# Editing a nanobody against integration host factor

The surface covered by the binder is a patch of helices and adjoining loops on integration host factor from Eggerthellaceae, shown here as what may be a single domain. The binder is a 122-residue nanobody, numbered sequentially rather than by an antibody scheme. Every structure and binding effect described comes from computation, not experiment.

Target sequence: MSARKARAALKVRIKIGEVFVADAMAHPDAQDMRVKQFIMAFPGFGCARAEAVMRAAKIAETRRVRSLGTRQRSRLVEILAQG

Starting nanobody: QVQLVESGGGLVQAGGSLRLSCAASGLNFILFGMGWFRQAPGKEREFVAAITRVGRTYYADSVKGRFTISRDNSKNTQYLQMNSLKPEDTAVYYCAATLSSDPTNPSAVNYWGQGTQVTVSS

Predicted complex (target, then binder):
Amino acid sequence: MSARKARAALKVRIKIGEVFVADAMAHPDAQDMRVKQFIMAFPGFGCARAEAVMRAAKIAETRRVRSLGTRQRSRLVEILAQG
Amino acid sequence: QVQLVESGGGLVQAGGSLRLSCAASGLNFILFGMGWFRQAPGKEREFVAAITRVGRTYYADSVKGRFTISRDNSKNTQYLQMNSLKPEDTAVYYCAATLSSDPTNPSAVNYWGQGTQVTVSS
């Protein structure tokens, strides 16, 4: 399966509730995703809301999930969880 | 801040029923699996029931057929209907919220309620 198809499959699994936030962040197929695209995979997170999350977590627009440090990952999970 | 507030506990005779509720605030409820754990004096906290984001349910063997977990996403609330109660069900019941896909492990719970006492007399 190509990397593009694997990421799309993960996004679907996130949307339908098969993969939870913490497991999604650690998932191999998420690591090369842009952080904004990762956030938008969750229900209720469109473009504007994803941008607000990234600003709150101080994550630059071009960052990929693999580049997030431990503190940034925890902050992102917290912001997603507390909506 | 996140709050999980249990209600509906109390004293009931064996064979009776109780309905526990847990209202959540300060969290994006749709992203959480919800559950109940219980702890009797001198024992470790044990899994009772869980319900996923999409409504799939899990039960401890000791409560299957007697307890029913449900959730209402519009009210940010989960419920535990407890029927055919037995003295061994006596415990403090804790509401749990998790971002993990393993709802039975208390170490994976992200938020706990304060607990509500359920006492079943013979």
């Amino acid at each position: 399966m190509s990397a593009r198809k694997a990421r799309a499959a993960l996004k679907v699994r996130i949307k339908i509730g098969e993969v939870f936030v913490a497991d999604a962040m650690a998932h191999p197929d998420a690591q090369d995703m842009r952080v904004k695209q990762f956030i938008m995979a969750f229900p209720g997170f469109g473009c504007a809301r994803a941008e607000a999350v990234m600003r709150a977590a101080k994550i630059a627009e071009t960052r990929r999930v693999r580049s997030l440090g431990t503190r940034q990952r925890s902050r992102l999970v917290e912001i997603l969880a507390q909506g | 801040q996140v709050q999980l507030v249990e209600s509906g506990g109390g004293l009931v005779q064996a064979g009776g029923s109780l309905r526990l509720s847990c209202a959540a605030s300060g969290l994006n409820f749709i992203l959480f699996g919800m559950g109940w754990f219980r702890q009797a004096p001198g024992k470790e906290r044990e899994f009772v029931a869980a319900i996923t984001r999409v409504g799939r349910t899990y039960y401890a063997d000791s409560v299957k057929g007697r307890f029913t977990i449900s959730r209402d996403n519009s009210k940010n609330t989960q419920y535990l209907q407890m029927n055919s109660l037995k003295p061994e069900d006596t415990a403090v019941y804790y509401c749990a919220a998790t971002l993990s896909s393993d709802p039975t492990n208390p170490s994976a719970v992200n938020y706990w309620g304060q607990g509500t006492q359920v006492t079943v007399s013979s």

All edits are in the nanobody. Each trial modifies the running best, initially the starting design, and is compared with it.

## Gly26Glu and Phe32Tyr

These CDR1 edits add a charge and a hydroxyl. The starting design has no reliable pose, so the old residues have no assignable contacts. The mutant shows diminished predicted binding. Its placement is also uncertain, leaving the loss unexplained.

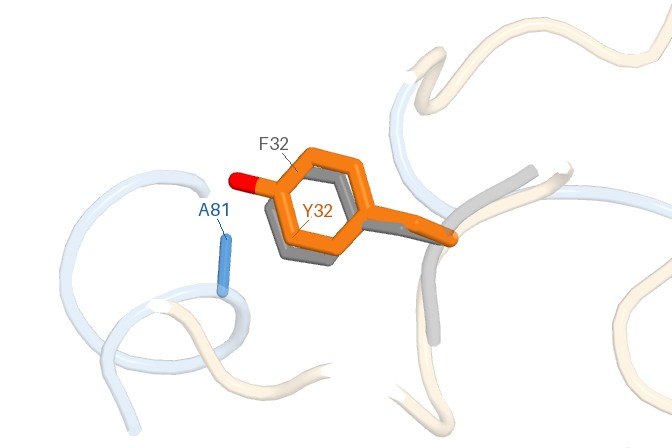
Phe32Tyr beside target Ala81, with the old side chain gray, the new one orange and the target blue. In every panel, a dashed line is a polar contact in that particular model; the discussion ignores those that don't recur across predictions.

## Gly26Ser and Leu99Ile

CDR1 gains a small polar side chain, and a CDR3 leucine becomes β-branched; neither old residue has known partners. With both adopted, the nanobody is predicted to bind more loosely. Again no dependable pose emerges to suggest why.

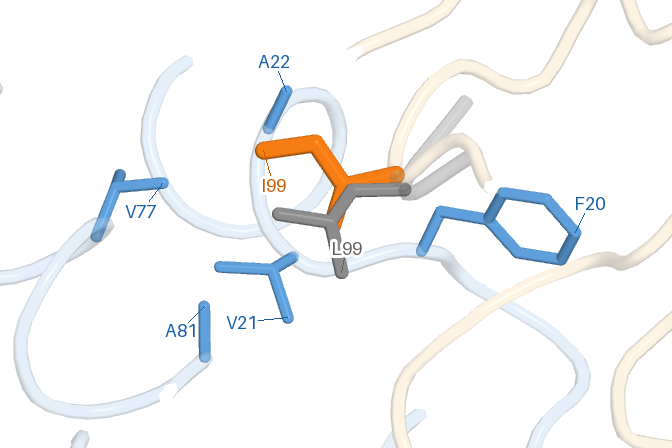
Leu99Ile with target Phe20, Val21, Ala22, Val77 and Ala81.

## Ser101Ala and Tyr111Pro

Two CDR3 residues, their contacts still undefined, give up their hydroxyls. Relative to the running best, computed binding deteriorates. The complex remains unresolved, so neither edit can be singled out.

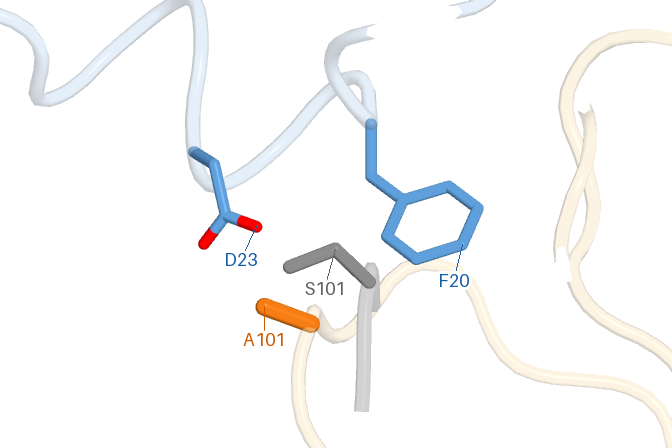
Ser101Ala near target Phe20 and Asp23.

## Ser100Thr and Asn110His

Two polar CDR3 residues, likewise without established contacts, are enlarged. Predicted binding is enhanced, and this mutant becomes the running best. A credible pose appears, with Thr100 grazing target Phe20, Ala22 and Asp23, and His110 hydrogen-bonding to target Glu78. Histidine may suit that carboxylate as a donor, although the two edits cannot be separated.

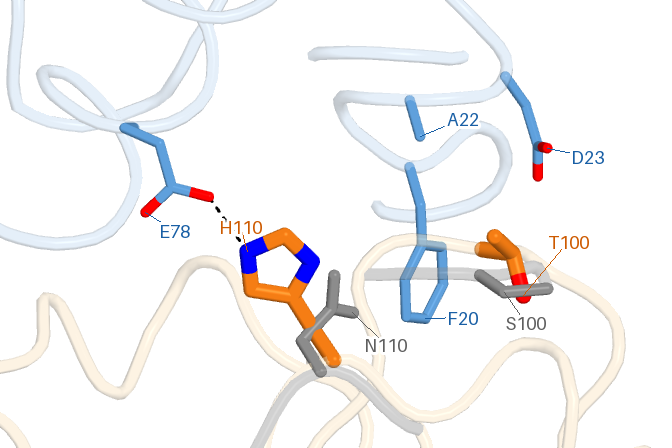
Ser100Thr and Asn110His with target Phe20, Ala22, Asp23 and Glu78.

## Phe32His and Thr98Asn

Phe32 rests against target Ala81, while Thr98 in CDR3 brushes target Phe20. With these replacements, the nanobody is expected to bind far more loosely. The pose becomes unreliable, perhaps because more polar groups fit poorly beside these nonpolar partners.

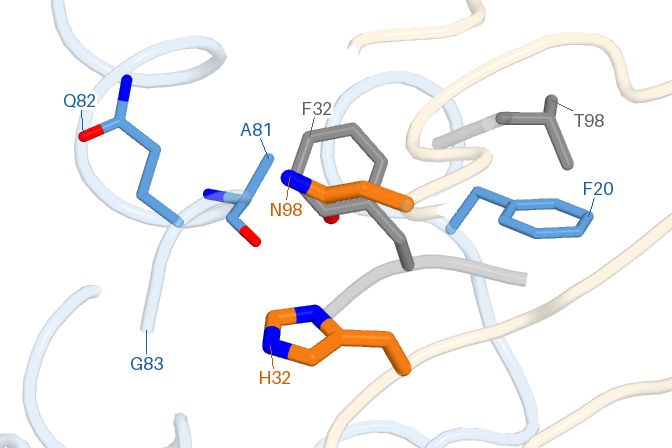
Phe32His and Thr98Asn with target Phe20, Ala81, Gln82 and Gly83.

## Leu31Ala and Leu99Lys

Leu31 in CDR1 nestles among target Val21, Phe42, Pro43 and Leu80. Leu99 lies against target Val21 and shares a backbone hydrogen bond with target Ala22. Compared with the running best, modelled binding deteriorates sharply, and no trustworthy pose survives. Shortening one leucine and charging the other probably strips away hydrophobic packing, though their shares are unknown.

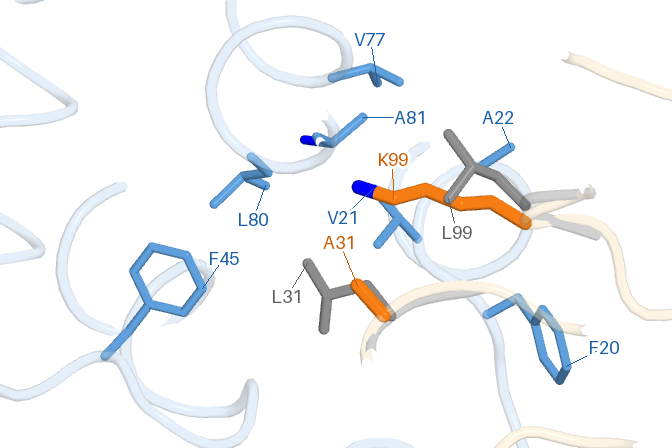
Leu99Lys and Leu31Ala, laid onto the earlier design's pose, near target Val21, Phe45 and Leu80.

## Val54Asn

Val54 in CDR2 makes only glancing contact with target Ile16 and Gly17. The mutant has enhanced predicted binding and is carried forward. Asn54 settles against target Gly17, whose lack of a side chain leaves backbone accessible. The closer fit may help in this setting, without implying that a polar residue is required.

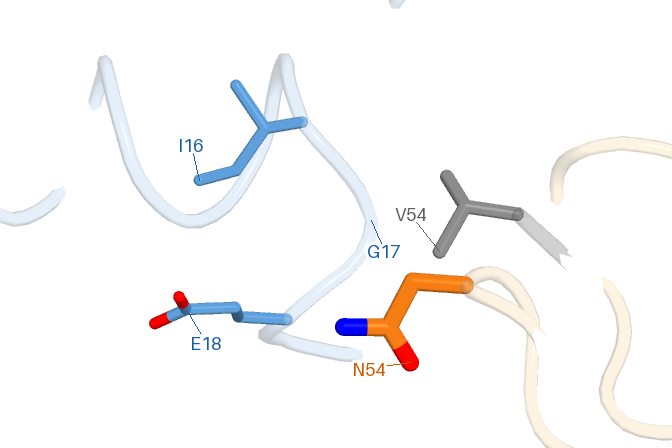
Val54Asn beside target Ile16, Gly17 and Glu18.

## Leu99Met

Leu99 holds target Val21 through packing and target Ala22 through its backbone. With methionine there, the nanobody is predicted to bind more loosely. Met99 keeps the Val21 contact and reaches target Ala81, but the backbone bond disappears. Leucine's shape may position the main chain better, so hydrophobicity alone seems insufficient.

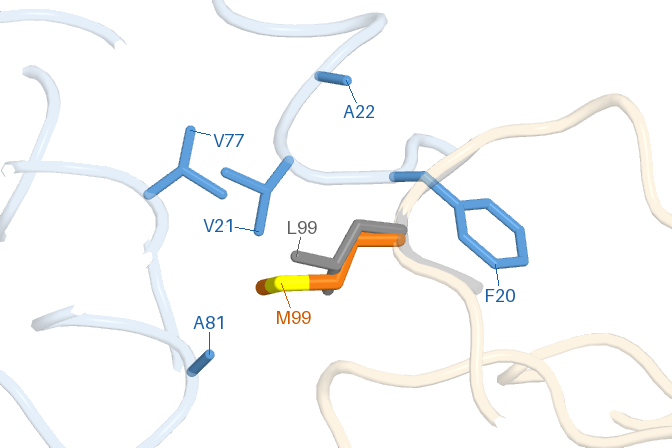
Leu99Met with target Phe20, Val21, Ala22, Val77 and Ala81.

## Arg53Phe

Arg53 in CDR2 hydrogen-bonds to the backbone of target Ile14 and Val19 and lies against target Gly17 and Phe20. Relative to the running best, computed binding deteriorates. Phe53 contacts target Ile16, Gly17 and Pro43, and Leu31 gains target Phe45, but Asn54 loses target Gly17. A rigid ring without hydrogen-bonding groups may fit poorly along this exposed backbone.

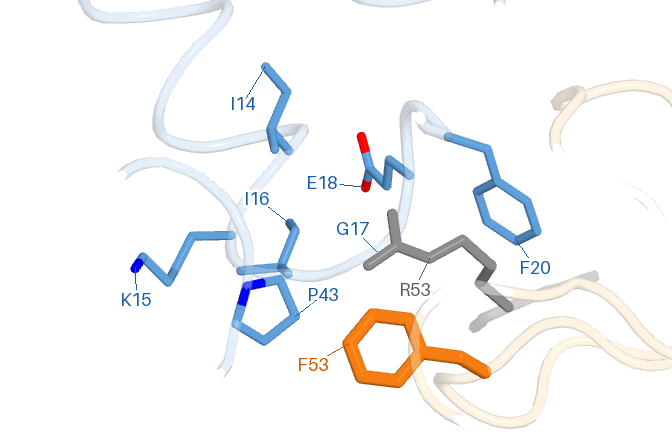
Arg53Phe among target Ile14, Ile16, Gly17, Phe20 and Pro43.

## Gly33Leu

Gly33 in CDR1 scarcely meets target Phe20. Predicted binding is greatly enhanced in the mutant, which becomes the running best. Leu33 packs against that ring, probably filling space that glycine leaves empty. CDR2 also rearranges: Arg53 gives up target Phe20 and trades its bonds to target Ile14 and Val19 for one to the Lys15 backbone, while Asn54 bonds to the backbone of target Ile16.

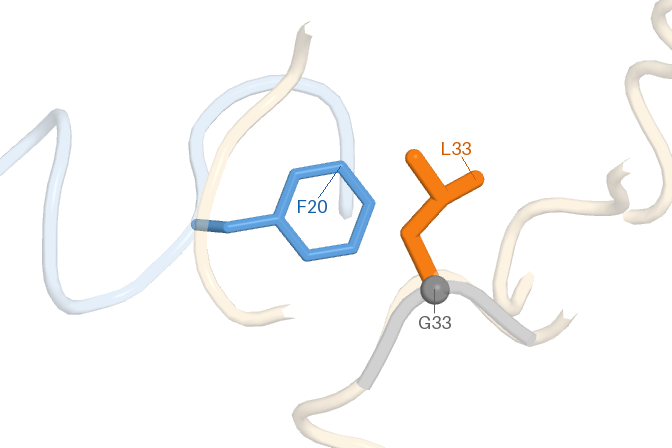
Gly33Leu next to target Phe20.

## Tyr58Asn and Thr98Leu

Tyr58 in CDR2 has no persistent target contact, and Thr98 only skims target Phe20. With both edits, the nanobody is expected to bind more tightly, and the pair is retained. The new residues engage the target no more than the old, and Leu31 loses target Val21. The contacts do not account for the gain.

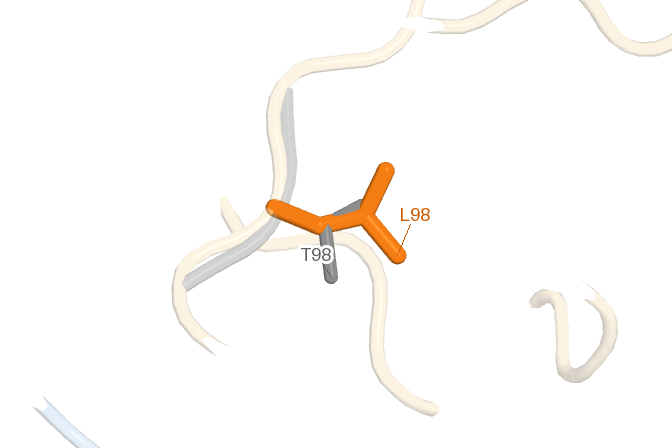
Thr98Leu, with no target residue close enough to be drawn.

## Asn54Val

This edit restores the original valine where Asn54 now bonds to the backbone of target Ile16. Modelled binding persists essentially unchanged, and the running best keeps asparagine. Val54 touches Ile16 only lightly, but nanobody Arg56 gains a salt bridge with target Glu18, which may offset the lost bond. The preference at position 54 seems to depend on its surroundings.

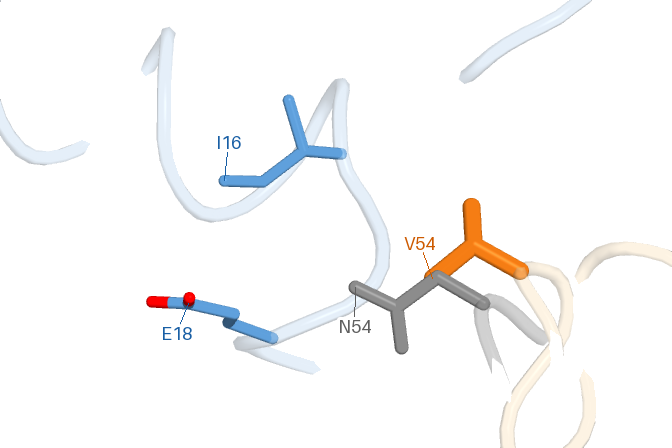
Asn54Val near target Ile16 and Glu18.

## Ile30Trp and Ser101His

Ile30 in CDR1 leans on target Pro43. Ser101 lies against target Phe20 and bonds to target Asp23 through both backbone and side chain. The mutant shows greatly diminished predicted binding.

Trp30 reaches target Pro43 and Gly44, while His101 keeps the Asp23 bonds and packs against that residue instead of Phe20. Elsewhere, Asn28 gains target Ala81, but Leu31 loses target Pro43 and Arg53 loses its packing on target Ile16. Added bulk at either position may push neighbours out of place.

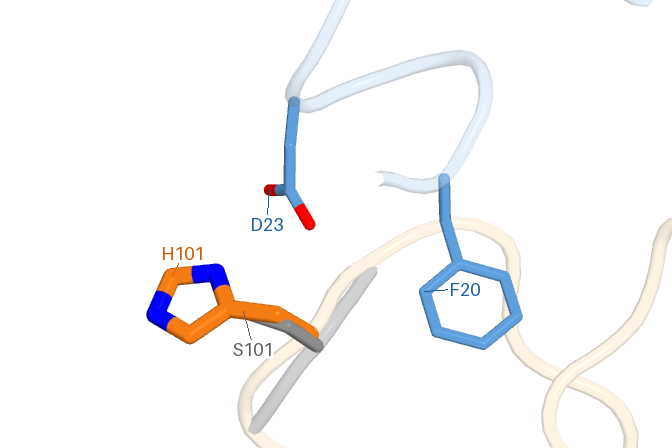
Ser101His with target Phe20 and Asp23.

## Leu27Val and Phe32Leu

In CDR1, Leu27 grazes target Ala81 and Gln82, and Phe32 packs against Ala81. With both shortened, the nanobody is predicted to bind more loosely. Val27 keeps the faint contacts, whereas Leu32 leaves Ala81 and merely brushes target Phe20. Leu99 picks up Ala81, but this may be a poor substitute for the phenyl ring.

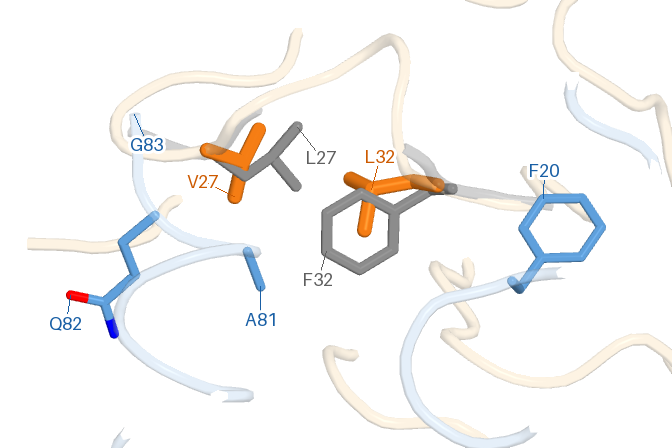
Leu27Val and Phe32Leu with target Phe20, Ala81, Gln82 and Gly83.

## Arg53Asn and Asn54Val

Arg53 bonds to the backbone of target Lys15 and Ile16 and packs against Ile16, whose backbone also bonds to Asn54. Relative to the running best, computed binding improves, and both edits are kept.

Asn53 now lies against target Phe20, and Val54 against target Ile16 and Gly17. Arg56 takes over bonding to the Ile16 backbone, Leu31 gains target Phe45, and Ser101 loses target Phe20. Because Asn54Val alone is about neutral, the gain probably depends on Arg53Asn, whose shorter side chain may let the valine seat closely.

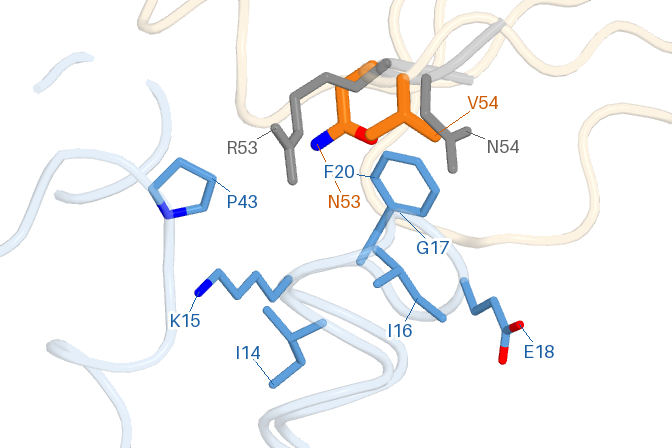
Arg53Asn and Asn54Val with target Lys15, Ile16, Gly17 and Phe20.

## Phe32Trp and Leu99Lys

Phe32 sits against target Ala81, while Leu99 packs on target Val21 and pairs its backbone with Val21 and Ala22. Predicted binding is severely diminished in the mutant, which has no reliable pose. Both variants containing Lys99 behave this way, suggesting that charge is unwelcome beside Val21, though the larger ring at position 32 may contribute.

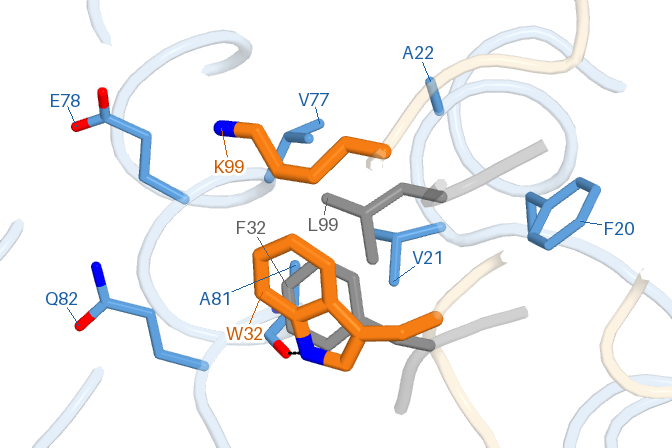
Leu99Lys and Phe32Trp with target Phe20, Val21, Ala22 and Ala81.

## What the target wants from a binder

The best design overall carries Gly33Leu, Arg53Asn, Tyr58Asn, Thr98Leu, Ser100Thr and Asn110His, with position 54 back at valine. It is predicted to bind far better than the start, through a confidently modelled interface.

Final nanobody: QVQLVESGGGLVQAGGSLRLSCAASGLNFILFLMGWFRQAPGKEREFVAAITNVGRTNYADSVKGRFTISRDNSKNTQYLQMNSLKPEDTAVYYCAALLTSDPTNPSAVHYWGQGTQVTVSS

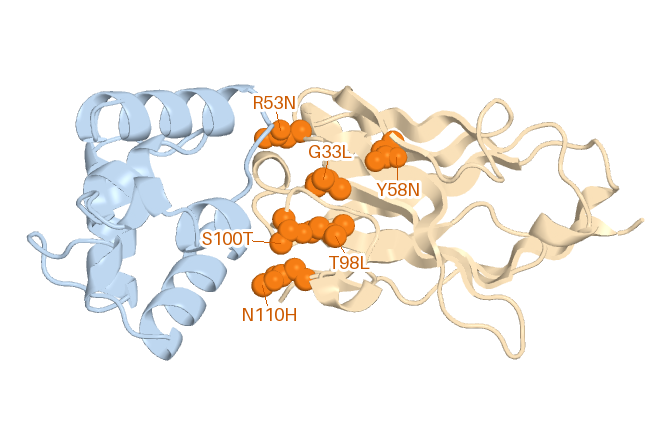
The final complex, with the target pale blue, the nanobody pale orange and side chains that differ from the start as orange spheres.

The predictions favor a closely fitted hydrophobic centre. Nanobody Leu31 sits among target Phe42, Pro43, Phe45 and Leu80, with Ile30 on Pro43 and Phe32 on target Ala81. Target Phe20 is covered by Leu33, the clearest single gain, together with Thr52 and Asn53. Leucine at position 99 packs on target Val21 while pairing backbones with Val21 and Ala22.

Around this centre, the models favor hydrogen-bonding groups: Ser101 for target Asp23, His110 and Tyr111 for target Glu78, and Arg56 for the target Ile16 backbone. Position 54 accepts valine or asparagine, depending on its neighbours.

The predictions disfavor phenylalanine at position 53 and methionine at 99. On the weaker evidence of paired edits, they also argue against lysine or isoleucine at 99, shrinking Leu31, replacing Phe32, and adding bulk at positions 30 and 101.